# Side-chain changes in a minibinder against RecX

The starting design was a 65-residue minibinder that laid two helices against a largely helical surface of the regulatory protein RecX from Chlorobiaceae. All structures and binding outcomes described here were predicted by computation, and none was measured.

Target sequence: MSDSDTRKALNRAIGYLGIREHSRQEIRGKLKRNGFSDETIEKVLERLDTLNLLDDLSFARNFIRSRTRVKPSGLYKLRYELRQKGVPDDIAEEALREYDSAAQCLNAALKKMPFLKGDQEHRRKKLHTHLVNRGFDSQTIRQTLDELLTN

Starting design: MKELFVKFLKNLIEHYGKRLINAILSSPPGNGENSIEYVLEDFKEALERAKKIMKALEAEEEEEQ

Predicted complex (target, then binder):
Amino acid sequence: MSDSDTRKALNRAIGYLGIREHSRQEIRGKLKRNGFSDETIEKVLERLDTLNLLDDLSFARNFIRSRTRVKPSGLYKLRYELRQKGVPDDIAEEALREYDSAAQCLNAALKKMPFLKGDQEHRRKKLHTHLVNRGFDSQTIRQTLDELLTN
Amino acid sequence: MKELFVKFLKNLIEHYGKRLINAILSSPPGNGENSIEYVLEDFKEALERAKKIMKALEAEEEEEQ
């Protein structure tokens, strides 16, 4: 028999999910901050799973789309952010399986270039730093910069 | 159940209405139309999710009968 706390916590969680998708860890964290016990929280998560209202893979895919539609991002940054949201590594890698890191890196470089000043050596250095800060790996950055500087 | 759905819809409209107003009033850091479009995309997805939640709760009530 569900008690009053479980029903209250479930209604709170459904309120969160009505606004946007959440990872399991996000729901757990929000309910914990609102004073619900770990036992109550786990009952709520089980119920939400039964209702098909939690899907960490769907959350991860939506997170990636939402992050990258504004600013291109590299795999290191996306993996780190997904881990901070509590997405298991295997699910995060599945969500990133078709992520085109090279295209993202090129897009990031092209968006930054109009704001860079100085000669090409200086701009290359600034662009490299920018792409590192966006979470791209060294090999992807090198390929992108070589493509932009070829011809 | 009706009261819960009305509460969801009210909260959803208040949330995305505020985001739309903020997107319109903000000095866009490049393209304000893109900010408004992204808020509208999120709003559409939230409406679809609210529909999914309501269907799941209705199915649970039928099992209790």

On binder helix 1, F8 rested against target I14, while H15 and Y16 met target I19. On helix 2, I53 and L57 covered target I14, L17 and L53, and R49 hydrogen-bonded to the backbone of target L17 and I19. Salt bridges flanked this patch, joining binder E41, D42 and E45 to target R65 and R69 at one end, and binder E60 to target R47 at the other.

Each variant was built on and compared with the reference, meaning the best design up to that point. Changes always denote binder residues.

## 1. A56K/E60A

Binder A56 only grazed target L51, whereas E60 lay against it and formed a salt bridge with target R47. With both changed, predicted affinity rose, and the variant became the reference.

K56 contacted target N52 and L53 and hydrogen-bonded to the N52 backbone, taking over from binder K52. A60 made little contact, but binder E64 picked up the bridge to target R47. These pairings may have suited the helix's position better than the original ones.

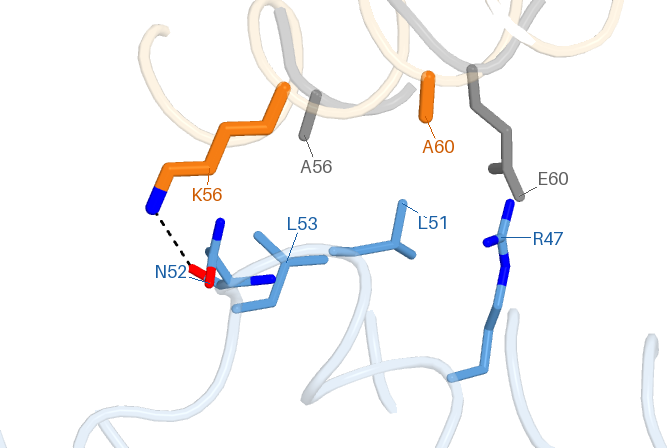
A56K/E60A beside target R47, L51, N52 and L53, with old side chains in gray, new ones in orange and target residues in blue. Here and below, any dashes link polar atoms that lie close in one sampled model; the text counts only contacts that most of the models share.

## 2. K7Q/F8Y

In binder helix 1, K7 had no stable target partner and F8 leaned on target I14. The modelled interaction became much weaker. The variant could not be placed reliably on RecX, leaving no contacts to explain the loss.

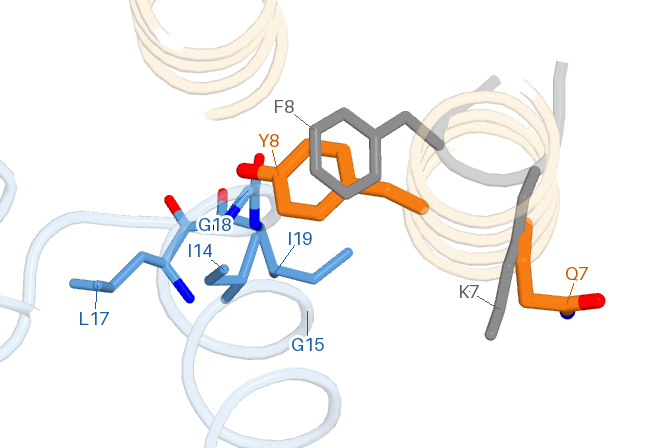
K7Q/F8Y superimposed on the reference pose, near target I14, G15, L17, G18 and I19.

## 3. H15V/L57W

These changes replaced a histidine touching target I19 and a leucine touching target I14. They were predicted to be damaging. V15 still met target I19, and W57 spread across target L10, I14 and L51. The wider contact brought no net benefit, perhaps because tryptophan fitted awkwardly or valine covered its partner less well.

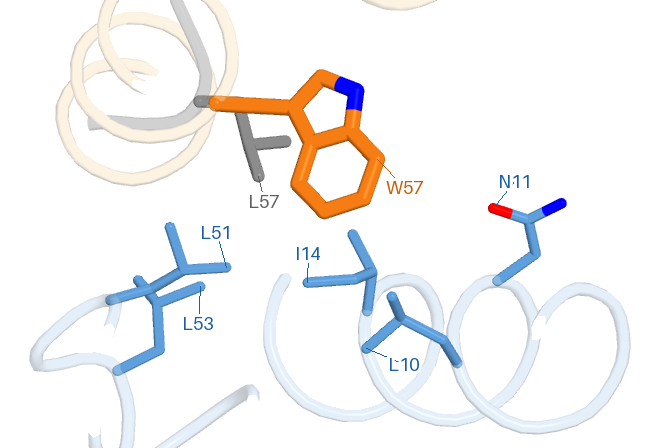
L57W among target L10, N11, I14, L51 and L53.

## 4. E41Y/E45L/E64Q

All three binder glutamates formed salt bridges: E41 with target R65 and R69, E45 with target R65, and E64 with target R47. Predicted affinity fell sharply, and no dependable binding arrangement emerged. Removing so much negative charge opposite arginines was the likely cause, although the individual contributions could not be separated.

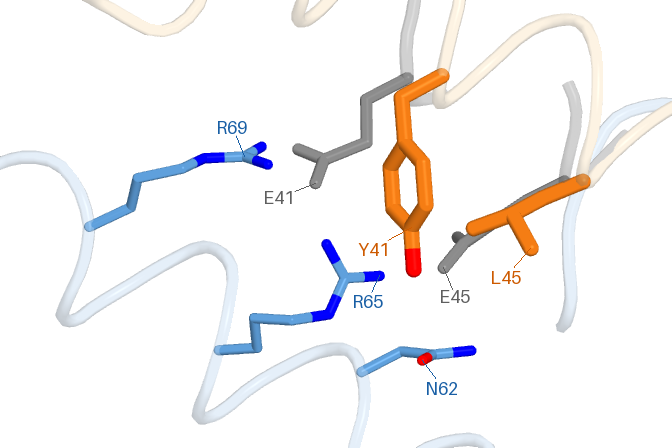
E41Y and E45L opposite target N62, R65 and R69.

## 5. Y38Q/R49L/L57F

Binder Y38 hydrogen-bonded to the backbone of target R69, and L57 touched target I14. Binder R49 bonded to the backbone of target L17, lay along target R20 and paired with target E21. The combination was predicted to be severely damaging, and the binder's position became uncertain. A leucine side chain cannot reproduce arginine's polar interactions, which plausibly contributed, as may the loss of the tyrosine ring.

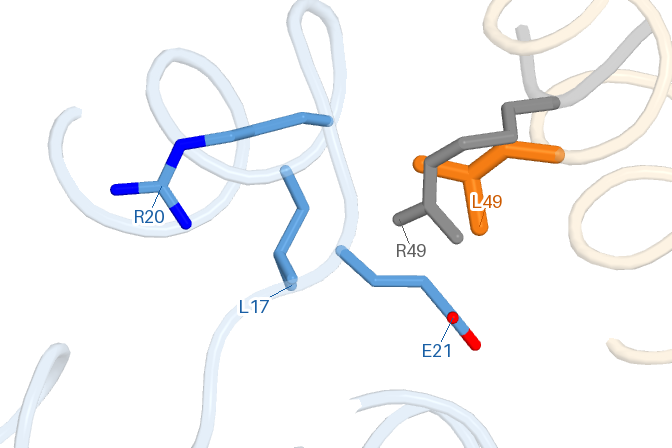
R49L beside target L17, R20 and E21.

## 6. S26N/A60E

S26 sat in the binder's loop without a lasting target contact, and A60 brushed target R47 and L51. The modelled interaction weakened. The restored E60 regained its bridge to target R47, and binder A46 settled against target I19, so the contacts did not account for the decline. With binder E64 already serving that arginine, a second acid may have been redundant.

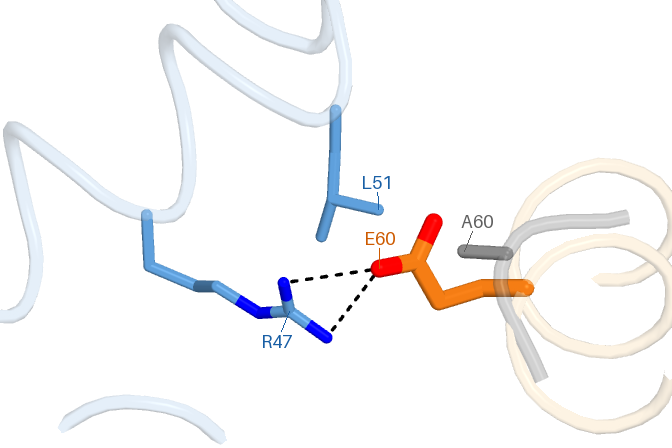
A60E next to target R47 and L51.

## 7. A46N/E64D

Binder A46 made marginal contact with target G18 and I19, while E64 paired with target R47. Predicted affinity fell for this variant.

D64 kept the salt bridge, and N46 pressed against target I19 and R20. Despite some other new contacts, binder Y38 and D42 lost their polar links to target R69. The larger residue at position 46 may have nudged helix 2 away from those links.

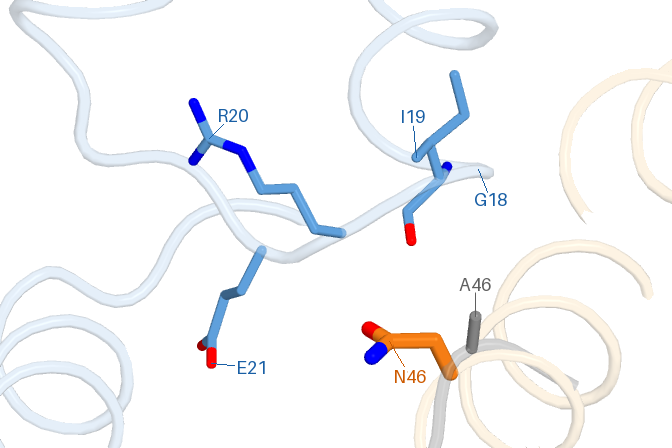
A46N facing target G18, I19, R20 and E21.

## 8. N11L/H15M

Both binder positions faced target I19, N11 loosely and H15 more closely. The result was a weaker modelled interaction. Both new side chains contacted target I19, but binder Y16 lost its hydrogen bond to that residue's backbone. Additional nonpolar contact apparently did not make up for the disturbed geometry.

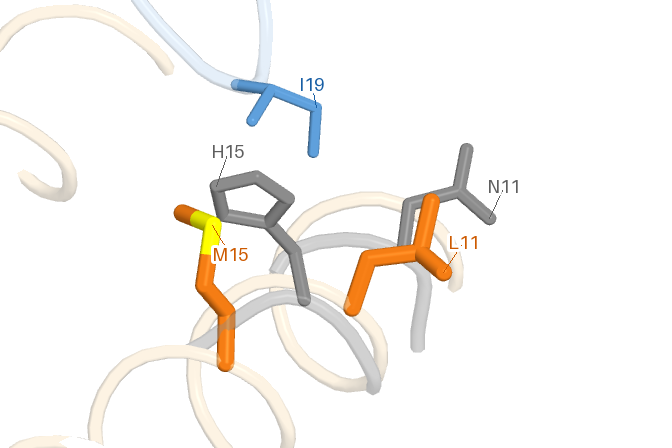
N11L/H15M around target I19.

## 9. L12W/Y16L

Binder L12 and Y16 both rested on target I19, with Y16 also bonding to its backbone. A large fall in predicted affinity followed, and no reliable complex was obtained. Leucine lacks the tyrosine hydroxyl, and tryptophan may have been too bulky for position 12. Either could have disrupted the site.

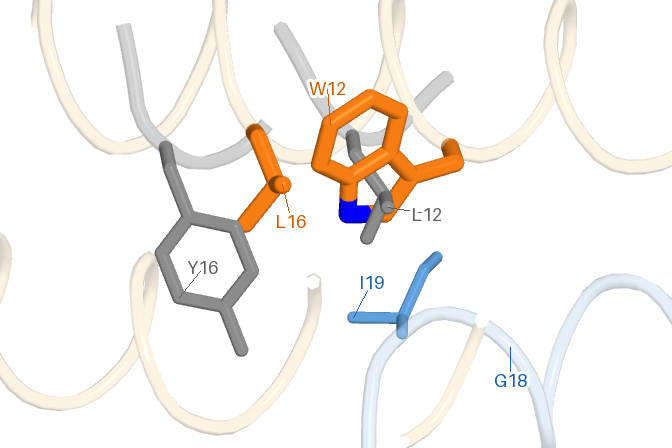
L12W/Y16L near target G18 and I19.

## 10. L12N/I53V

Binder L12 covered target I19, and I53 sat against target L17 and L53. Changing them was predicted to be highly damaging. N12 merely skimmed target G18, while V53 retained target L53 but lost L17. Reduced nonpolar packing from both helices was the probable reason.

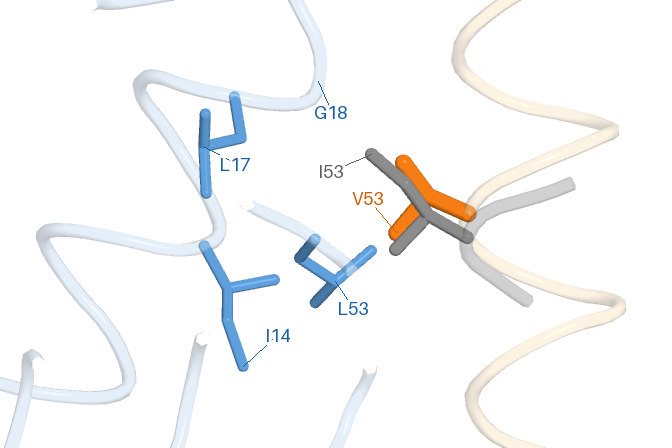
I53V among target I14, L17, G18 and L53.

## 11. N11F/E45T/R49N

Binder N11 lightly touched target I19, E45 paired with target R65, and R49 engaged target L17, R20 and E21. The modelled interaction grew far weaker, with no well-defined placement of the binder. As in variant 5, R49 was removed alongside other residues, so its importance was suggested without being isolated. Losing the E45 charge may also have mattered.

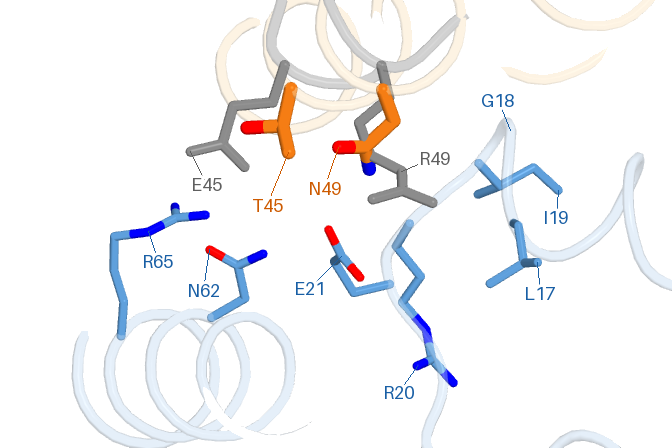
E45T and R49N with target L17 through E21, N62 and R65.

## 12. F8Y/N11Q/L12I

Along binder helix 1, F8 contacted target I14, while N11 grazed target I19 and L12 lay against it. These changes were predicted to be advantageous, and all three were carried into the new reference.

Y8 reached target I14 and G15, I12 covered target G18 and I19, and Q11 remained peripheral. Binder A46 and L57 also gained contact with target I19 and L51, respectively. Glycines leave a helix surface exposed, and the new side chains may have fitted this shallow patch more closely. F8Y had also appeared in variant 2, so its effect could not be judged apart from its companions.

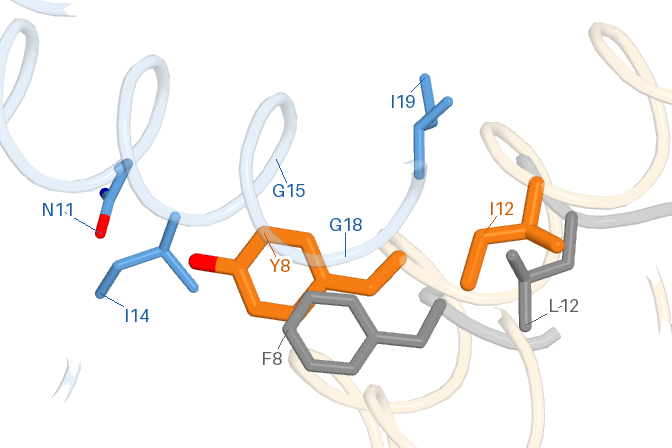
F8Y and L12I along target N11, I14, G15, G18 and I19.

## 13. K7Q/I36V

Binder K7 scarcely reached target N11, and I36 had no persistent target contact. Predicted affinity was essentially unchanged, and the reference was retained. Neither new residue engaged RecX, consistent with both lying outside the main interface. K7Q was thus tolerated here, which argued against it being the sole cause of the loss in variant 2.

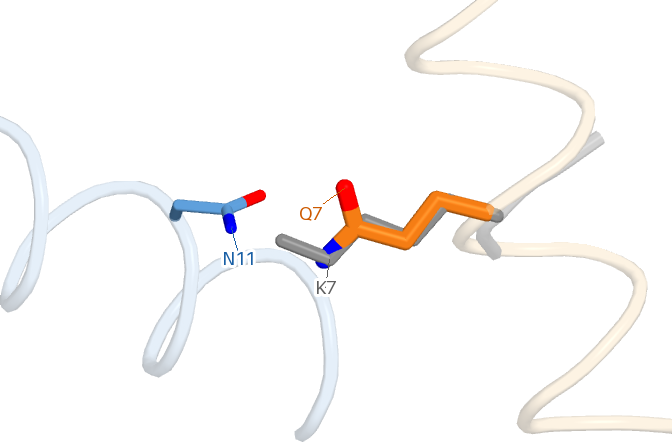
K7Q near target N11.

## 14. Q11N/S27N/K56A

Binder Q11 brushed target G15 and I19, and loop residue S27 had no regular partner. Binder K56 bonded to the backbone of target N52 and lay on target L53. The modelled interaction became weaker.

A56 made only faint contact with target L51 and L53, and binder I12 and A46 lost their packing against target I19. Together with variant 1, this suggested that lysine's reach was useful at position 56, though neither variant tested it alone.

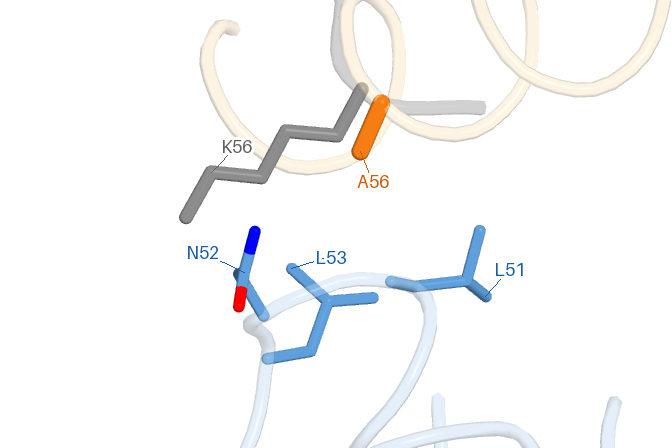
K56A beside target L51, N52 and L53.

## 15. E45L/L57H

In the reference, binder E45 bridged to target R65 and L57 contacted target I14 and L51. Predicted affinity dropped steeply when they were replaced.

L45 touched target R65 without complementing its charge. H57 left target I14 and hydrogen-bonded to the backbone of target L51. The binder shifted, gaining contacts near its N terminus while losing others at target G15, I19 and V70. The new contacts probably could not replace the salt bridge and the leucine's fit.

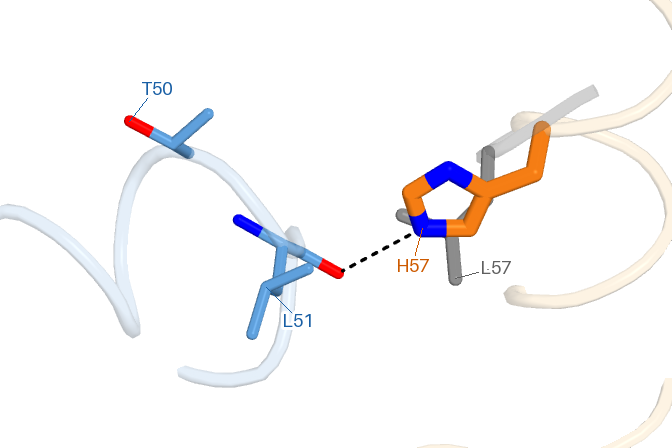
L57H near target T50 and L51, with the reference binder superimposed on the variant's pose.

## 16. E41R/R49K/L57A

Binder E41 paired with target R69, R49 held the backbone of target L17, and L57 spanned target I14 and L51. This set was predicted to be strongly damaging and yielded no trustworthy binding geometry. Repulsion between arginines, lysine's more limited hydrogen bonding and a gap left by alanine were all plausible contributors.

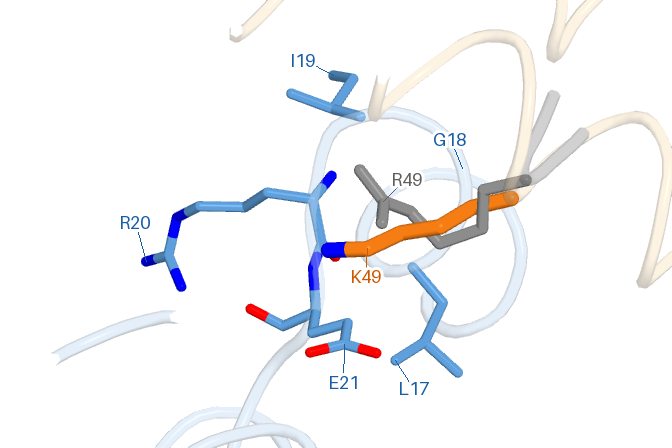
R49K superimposed on the reference pose, beside target L17 through E21.

## 17. I12N/Y38D/A46Y

Binder I12 and A46 both met target I19, with I12 also covering target G18. Binder Y38 lay against target R69 and V70 and bonded to the R69 backbone. The modelled interaction weakened greatly, and the binder could not be positioned with confidence. The result echoed variants 10 and 7, suggesting that polarity at position 12 and bulk at position 46 were unsuitable, although removal of Y38 could also have been responsible.

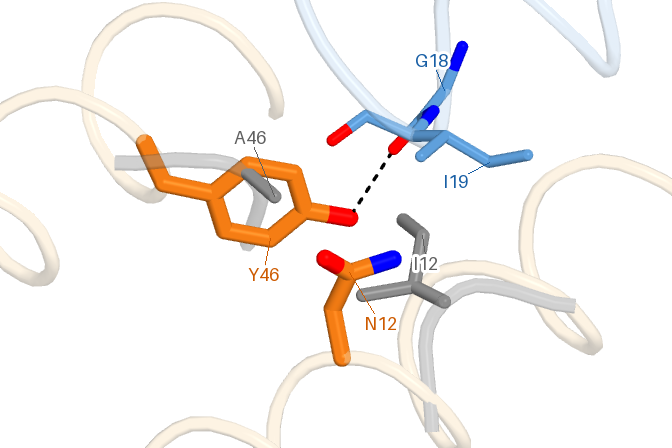
I12N and A46Y around target G18 and I19.

## The final design and what the predictions favor

The best design was variant 12, carrying F8Y/N11Q/L12I/A56K/E60A. Its interface was modelled with confidence, and its predicted binding was far stronger than that of the starting design.

Final design: MKELFVKYLKQIIEHYGKRLINAILSSPPGNGENSIEYVLEDFKEALERAKKIMKKLEAAEEEEQ

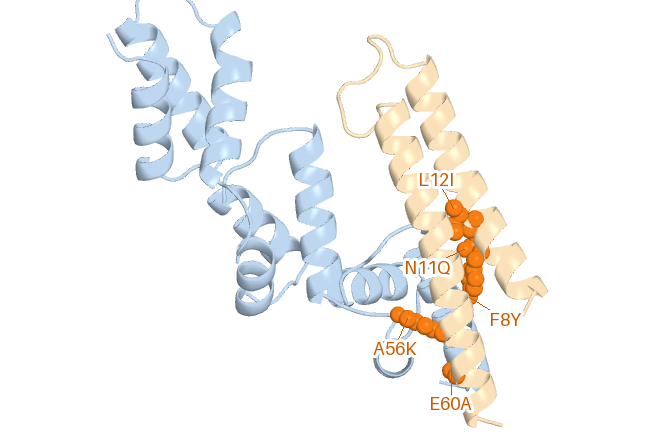
The final complex, with RecX in pale blue, the binder in pale orange and side chains that differ from the start as orange spheres.

Because changes were always combined, preferences at single positions remain inferences. The predictions favor close, moderately sized packing over target I14 through I19 and the neighbouring L51 and L53. In the binder, this means an aromatic residue at 8, branched nonpolar residues at 12, 53 and 57, histidine at 15 and a small residue at 46.

Around that core, they favor side chains that hydrogen-bond to the target backbone: binder Y16, Y38, R49 and K56 reaching target I19, R69, L17 and N52, respectively. They also favor acids at binder 41, 42 and 45 opposite target R65 and R69, and at binder 64 opposite target R47.

The predictions disfavor stripping those acids, replacing the backbone-bonding residues, placing polar side chains at binder 12 or 57, and crowding binder 12, 46 or 57 with large rings. Extra contacts alone did not reliably raise predicted affinity, particularly when an existing hydrogen bond or salt bridge was lost in exchange.